A tryptophan on a β-strand is the most distinctive residue of this site on a DUF4198 domain-containing protein from Bacteroidota. The binder was a 71-residue minibinder that met the site with two helices. All structures and binding effects described here came from computation, with none measured.

Target sequence: MKQVSLLLFLSIFSTVLFAQDWRYDKARRESQGEARKAKFDDLDKEYLAYIGTSKLNAALYKEGISTKDNDLRLVGLLFRNNNLDVSELYIVIERDGKVVDSSTVSCGADKKWKDFYITLPNVVASENYNLLVYAAADRKLLDNKLFYIRKE

Starting binder sequence: MLSKEEANRRKRAIVRKMVNVFRKMAKKKDELDDIEDEEEKAEKKQAISEKMDEKMEALFKLMDKVEEQAQ

Predicted starting complex, target first:
């Protein structure tokens, strides 16, 4: 009786704690979404306007992607930075604070927007992904996007 | 002369169009991965990129007009 009651209590308590962790992750992503909404009013500062996948309707998962695939194509669009002569981007993907992929992508220096395509292999689900975009030459962070990946 | 609020509203609408153009073109590029001939695949992907560049340049010209009308 005591062991069963203790196990039930711990199970209920653990469920509540996991629900709070999920809410904190969602709240952080939603807060970034609101900040990005405000950035549309200052286009000269808007760098990463979109992240998603060409295979999924990212609009249904504004904060992330659900997939059953082991590889995921991520696409991004940065709006212009007229004050940056950028010919290469350094793209980093972090999962739970650790780098899991990186690549360098050539881009046209004379364009007011930058777009990139990367493939993330061997996808592992996590609520805490971060895509970071740097100017490759000086490693200046241009923008980042918090997102999730869930496996179906 | 546009108010600050109306200029921002128009800028947001143009940005949404830019994002939609990008999403369409990215999907079209991804659909070309089924093409077996690598030279044909590359040529068709380049054509889509050129079309995207044309559309994006037009949208940025509209953005410039909104900025001019807000001054």
């Amino acid at each position: 009786m005591k062991q069963v009651s203790l196990l039930l209590f711990l199970s209920i308590f653990s469920t509540v704690l996991f629900a709070q962790d999920w809410r904190y992750d969602k709240a952080r992503r939603e807060s970034q979404g609101e900040a990005r909404k405000a950035k549309f009013d200052d286009l000269d500062k808007e760098y990463l306007a979109y992240i998603g996948t060409s295979k999924l309707n990212a609009a249904l998962y504004k904060e992330g992607i659900s997939t059953k695939d082991n590889d995921l194509r991520l696409v991004g669009l940065l709006f212009r930075n007229n004050n940056l002569d950028v010919s290469e981007l350094y793209i980093v993907i972090e999962r739970d604070g650790k780098v899991v992929d990186s690549s360098t992508v050539s881009c046209g220096a004379d364009k007011k927007w930058k777009d990139f395509y990367i493939t993330l292999p061997n996808v592992v689900a996590s609520e805490n992904y971060n895509l970071l975009v740097y100017a490759a030459a000086d490693r200046k962070l241009l923008d980042n996007k918090l997102f999730y990946i869930r496996k179906e | 002369m546009l108010s600050k609020e109306e200029a921002n509203r128009r800028k947001r609408a143009i940005v949404r169009k830019m994002v939609n153009v990008f999403r369409k073109m990215a999907k079209k590029k991804d659909e070309l991965d089924d093409i077996e001939d690598e030279e044909e695949k590359a040529e068709k992907k380049q054509a889509i990129s050129e079309k995207m560049d044309e559309k994006m340049e037009a949208l940025f010209k509209l953005m410039d007009k909104v900025e001019e009308q807000a001054q």

In the starting model, binder helix 1 ran from target F40 and D41 across the strands bearing Y50, V75, L77 and F79, while helix 2 lay over that tryptophan, W113, and its neighbours K111 and K112. Each candidate was built on and compared with the best design so far, termed the reference.

The first candidate was N8Q+R16Q+R23L+M52Y. In helix 1, N8 had touched target D41, R16 had no steady partner, and R23 had lain against target Y50, hydrogen-bonding to it and to N57; M52 in helix 2 had rested on target D115. With these edits made, the binder was predicted to bind better, and it became the reference. Q8 stayed on D41, Q16 grazed target A58 and L60, and Y52 found no steady contact, while binder M25 and K29 picked up D115. L23 settled against target Y50, S54 and L56. Leucine plausibly suited that partly nonpolar patch, but no edit could be credited individually.

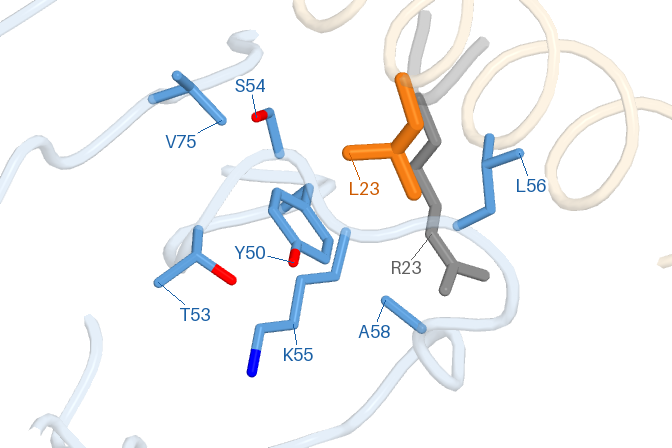
R23L near target Y50, S54 and L56, with the old side chain in gray, the new one in orange and target residues in blue. Only one of the repeated predictions is pictured each time, with dashes for its possible hydrogen bonds; the description keeps to bonds found in a majority of the models.

Q8K+L23E+A26I+K29V altered helix 1, where Q8 had touched target D41, L23 the Y50 patch and A26 target V75, and K29 had formed a salt bridge with target D115. When these edits were introduced, predicted binding weakened greatly. No reliable pose emerged, so the new contacts were unknown. A carboxylate on the nonpolar patch was one possible cause.

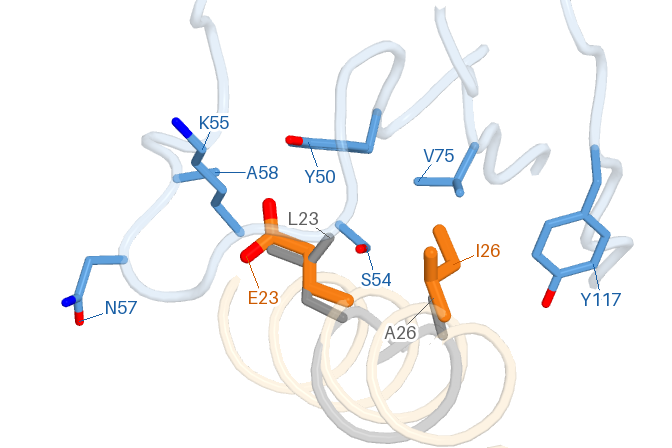
L23E+A26I laid onto the reference pose, near target Y50, S54, V75 and Y117.

M18N+V19F+K29Y+D53W replaced M18, which had leaned on target F79; V19, on target Y50 and L60; K29, paired with target D115; and D53, which had bridged to target K111 and touched W113. The complex was predicted to be far looser than with the reference. The binder could not be placed with confidence. Added bulk and lost salt bridges might both have contributed, but their effects could not be separated.

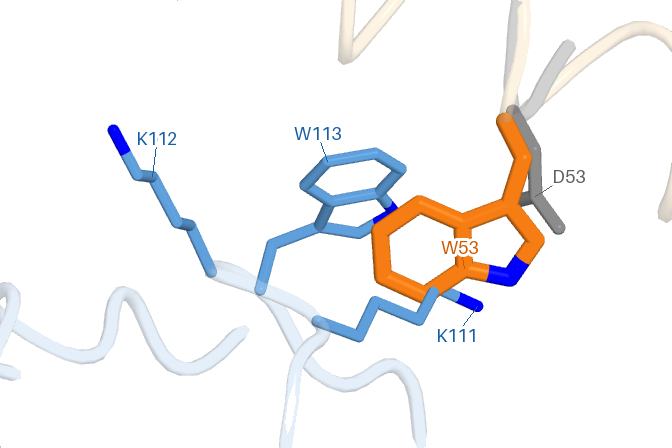
D53W superimposed on the reference pose, beside target K111, K112 and W113.

M56Q changed a helix 2 methionine that had lain against target L77 and W113. This edit was expected to lower affinity. Q56 kept W113 but lost L77, and binder M25 and K29 let go of target D115. Although similar in length to methionine, glutamine ends in a polar amide, probably a poor match for the leucine beneath it.

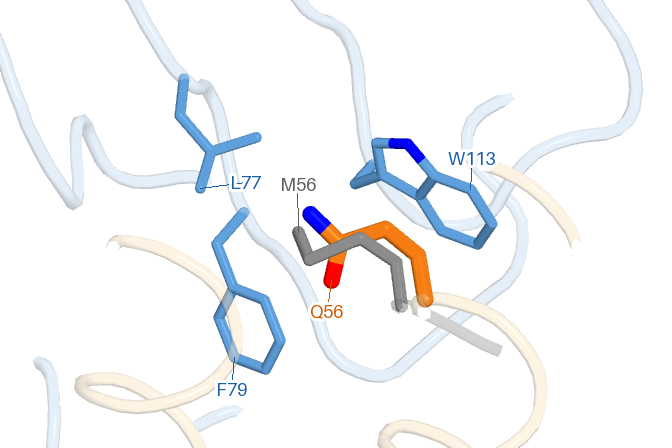
M56Q with target L77, F79 and W113.

A26V enlarged a helix 1 alanine that had touched target V75. The variant performed better than the reference in the prediction and replaced it. V26 only brushed target S54, R73, V75 and Y117, while binder Y52 came to rest on W113. Binder E67 approached the like-charged target D44, and M25 and K29 again lost D115, suggesting that their contacts were dispensable. Valine may have filled a shallow gap, though such light contacts did not fully explain the gain.

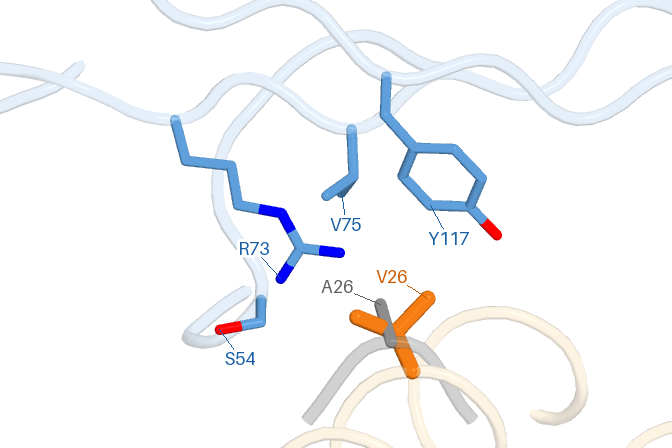
A26V among target S54, R73, V75 and Y117.

K11R exchanged a helix 1 lysine that had no steady target contact. This form was predicted to perform on a par with the reference, which was retained. R11 just reached target L43. Keeping the charge at a peripheral position apparently changed little.

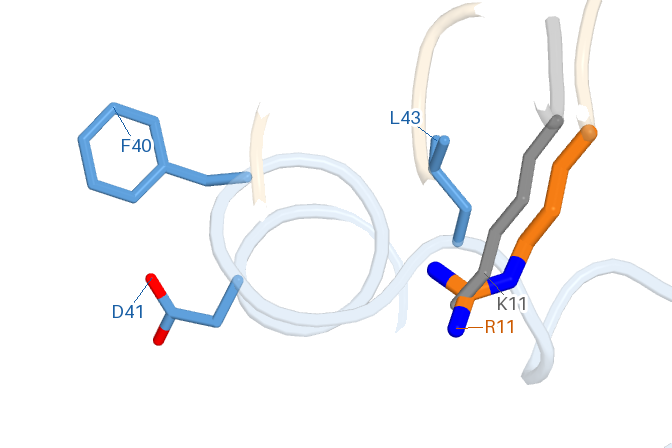
K11R near target F40, D41 and L43.

In R12Y+F22M+L23M+F60S, the original R12 had lain on target F40 and formed a salt bridge with D41. F22 had covered target Y50, V75, G76, L77 and D115; L23 had touched Y50 and L56; and F60 had met F79, K112 and W113. With these edits made, the binder was predicted to bind worse. The pose shifted: Y12 moved to target K39 and L43, M22 kept its partners except Y50, M23 turned to G52 and T53, and S60 scarcely reached K112. Binder D53 lost K111 and W113, and M56 lost L77. New contacts by binder Q8, M18 and V26 apparently did not make up for the lost packing and charge pairs.

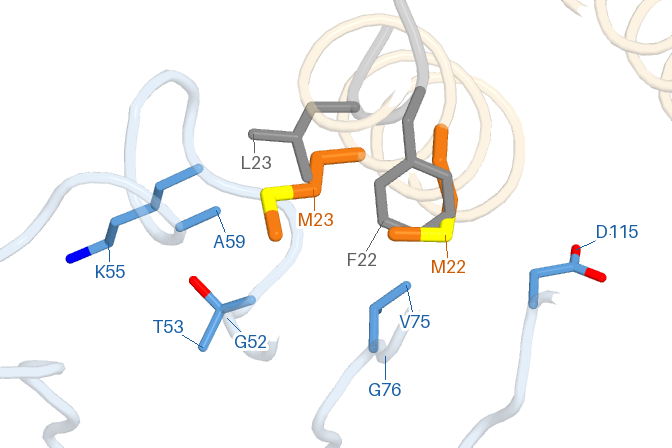
F22M+L23M near target G52, T53, V75, G76 and D115.

Y52E replaced the helix 2 tyrosine resting on target W113. Once it was introduced, modelled binding weakened. E52 no longer lay against the indole and sat close to target D115. Repulsion between the carboxylates, together with the lost packing, was the likely reason.

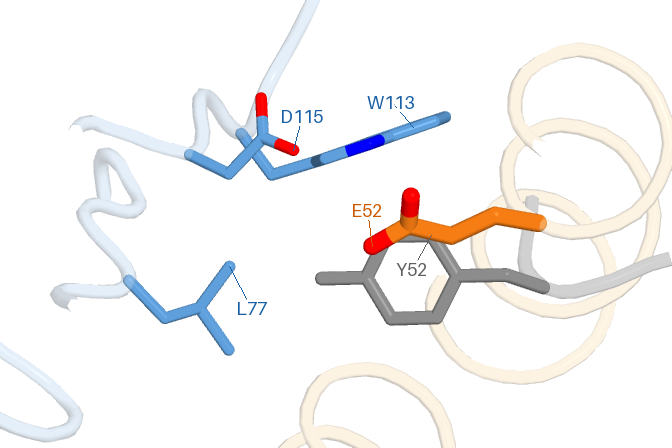
Y52E with target L77, W113 and D115.

K27Q altered a helix 1 lysine with no steady partner on the target. The complex was predicted to be tighter than with the reference, and the edit was carried forward. Q27 hydrogen-bonded to the backbone of target S54. Its neutral amide probably suited this loop, and removing a positive charge near target K55 may also have helped.

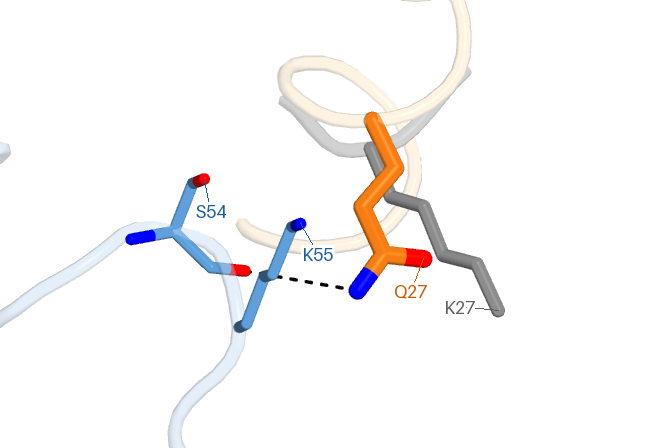
K27Q beside target S54 and K55.

L23N changed the binder leucine seated on target Y50, S54 and L56. It was expected to lower affinity sharply. N23 touched target K55 and L56 and hydrogen-bonded to the L56 backbone, but left Y50; binder Q8 also lost D41, and M56 lost L77. The position seemed to need enough hydrocarbon to cover Y50, which leucine and the stem of the original arginine could supply but asparagine could not.

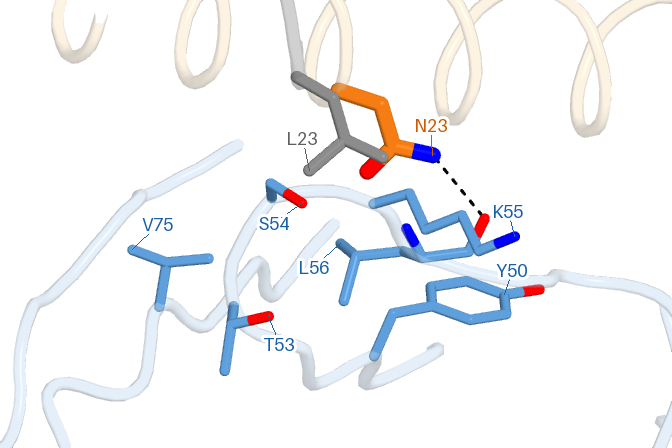
L23N near target Y50, S54, K55 and L56.

R12H+F22Y+L23V+F60I changed R12, on target F40 and D41; F22, over V75, G76, L77 and D115; L23, on the Y50 patch; and F60, against F79, K112 and W113. In the prediction, this variant performed far worse than the reference. The binder shifted, with H12 hydrogen-bonding to target Y61 and Y22 to target D115. V23 kept only L56, I60 lost F79, and binder V15, Y52 and M56 lost F40, W113 and L77, respectively. The new hydrogen bonds seemingly could not offset this widespread loss of packing, for which no single edit could be blamed.

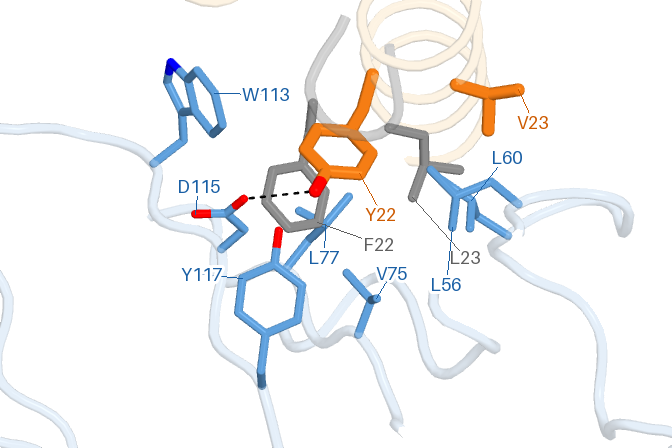
F22Y+L23V with target L56, V75, L77, W113 and D115.

V26W+Q27E+M56W+D64W replaced V26 and Q27, both at target S54; M56, on target L77 and W113; and D64, which had formed a salt bridge with target K112. This form was predicted to perform far below the reference. Its position on the target was too uncertain to assign contacts. The tryptophans may have crowded the interface, but that remained conjecture.

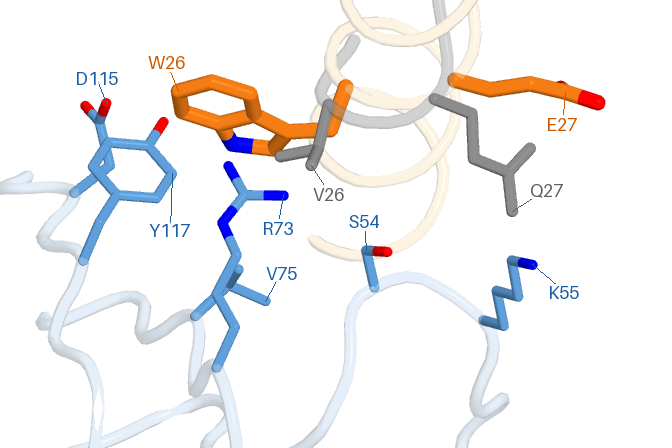
V26W+Q27E laid onto the reference pose, near target S54, K55, R73 and Y117.

Q8K+R12F+V15T+Y52Q changed Q8, R12 and V15, which together had engaged target F40, D41 and F79, and Y52, which had touched W113. With these edits made, the binder was predicted to bind far worse. K8 only skimmed target L43, F12 lay on F40 and Y61, T15 kept F79 but lost F40, and Q52 hardly met W113. Losing the D41 contacts while making nonpolar contacts more polar offered a plausible joint explanation.

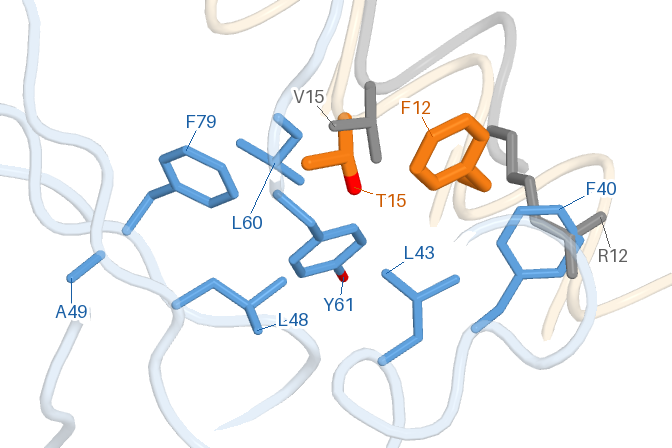
R12F+V15T among target F40, L43, Y61 and F79.

N20D placed a charge at a helix 1 position that had no steady target contact. With it introduced, predicted binding stayed about the same, and the reference stood. D20 grazed target L56, which binder Q27 now also touched. The side chain was probably exposed enough for its charge to matter little.

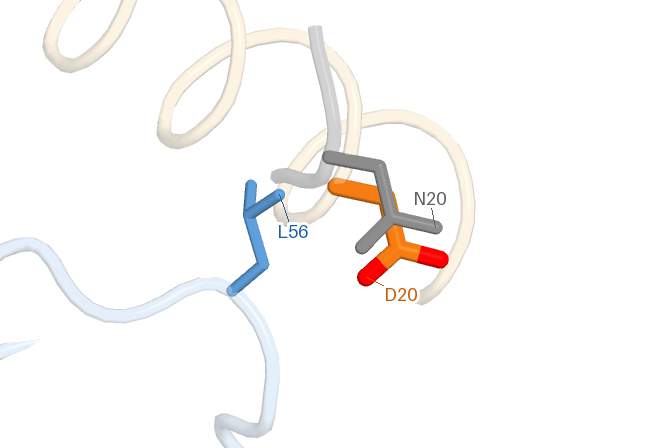
N20D beside target L56.

F60L shrank the helix 2 phenylalanine that had met target F79, K112 and W113. The modelled complex was likely no different in strength from that of the reference, and the edit was not kept. Binder L60 retained F79 and K112, but it lost W113, as did binder Y52 and E57. An aromatic ring thus appeared unnecessary here, perhaps because leucine still reached F79, unlike the serine and isoleucine in the earlier combinations.

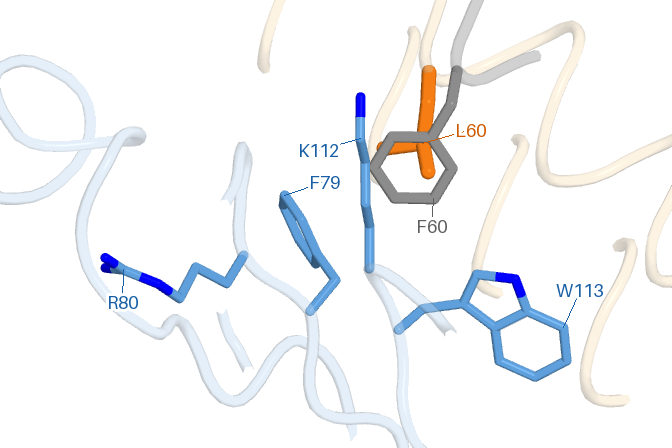
F60L with target F79, K112 and W113.

E67R reversed the charge of a residue near the end of helix 2 that had touched target L43. It was expected to leave affinity essentially intact and was not adopted. R67 formed a salt bridge with target D44 and hydrogen bonds to N81 and the L43 backbone. Binder K11 also paired with D44, and V15 moved from target F40 to L60, while Y52 lost W113 and M56 lost L77. Polar gains at the rim may have been cancelled by poorer central packing.

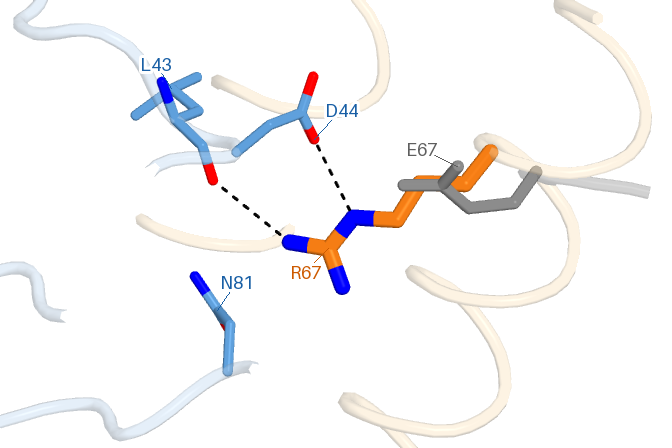
E67R near target L43, D44 and N81.

R12T shortened the helix 1 arginine that had lain on target F40 and paired with D41. The variant performed worse than the reference in the prediction. T12 made no steady target contact. Arginine probably served both as a hydrocarbon stem for the ring and as a charge for the aspartate; neither threonine nor the tyrosine, histidine and phenylalanine tried in combinations reproduced both roles.

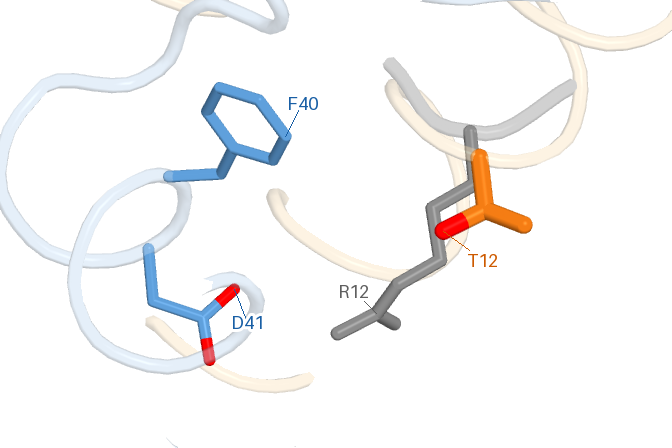
R12T with target F40 and D41.

The best design overall carried N8Q+R16Q+R23L+A26V+K27Q+M52Y. It was predicted to bind far better than the starting design, and its interface was modelled with confidence.

Final binder sequence: MLSKEEAQRRKRAIVQKMVNVFLKMVQKKDELDDIEDEEEKAEKKQAISEKYDEKMEALFKLMDKVEEQAQ

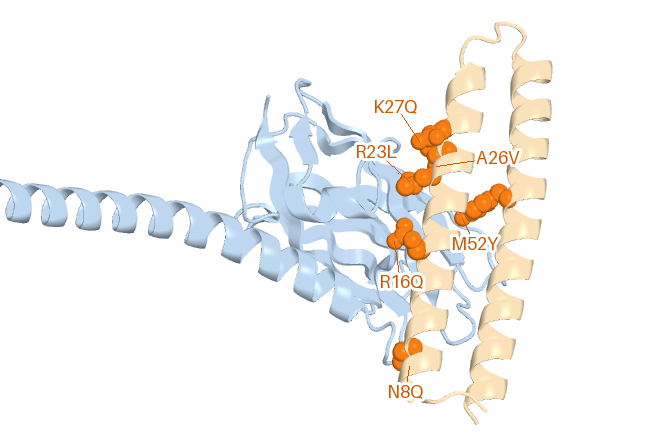
The final complex, with the target in pale blue, the binder in pale orange and side chains that differ from the start as orange spheres.

Overall, the predictions favored nonpolar coverage of the target's strands, with matched polar groups at the edges. Binder L23 on the Y50 patch and M56 on L77 and W113 had the clearest support, since a polar amide at either position weakened predicted binding. Position 60 accepted phenylalanine or leucine against target F79, and position 52 favored tyrosine over an acid near target D115. Binder V15, M18, V19 and F22 completed the packing, though none was edited alone. At the edges, the predictions favored arginine at 12 for target F40 and D41, valine at 26, and glutamine at 27 for the target S54 backbone. Binder D30, D53 and D64 paired with target R73, K111 and K112, respectively, but their individual worth was not established, and positions 11, 20 and 67 tolerated the edits tried. The predictions argued against short polar residues at 12 or 23, against adding several bulky side chains at once, and against trading central packing for extra hydrogen bonds.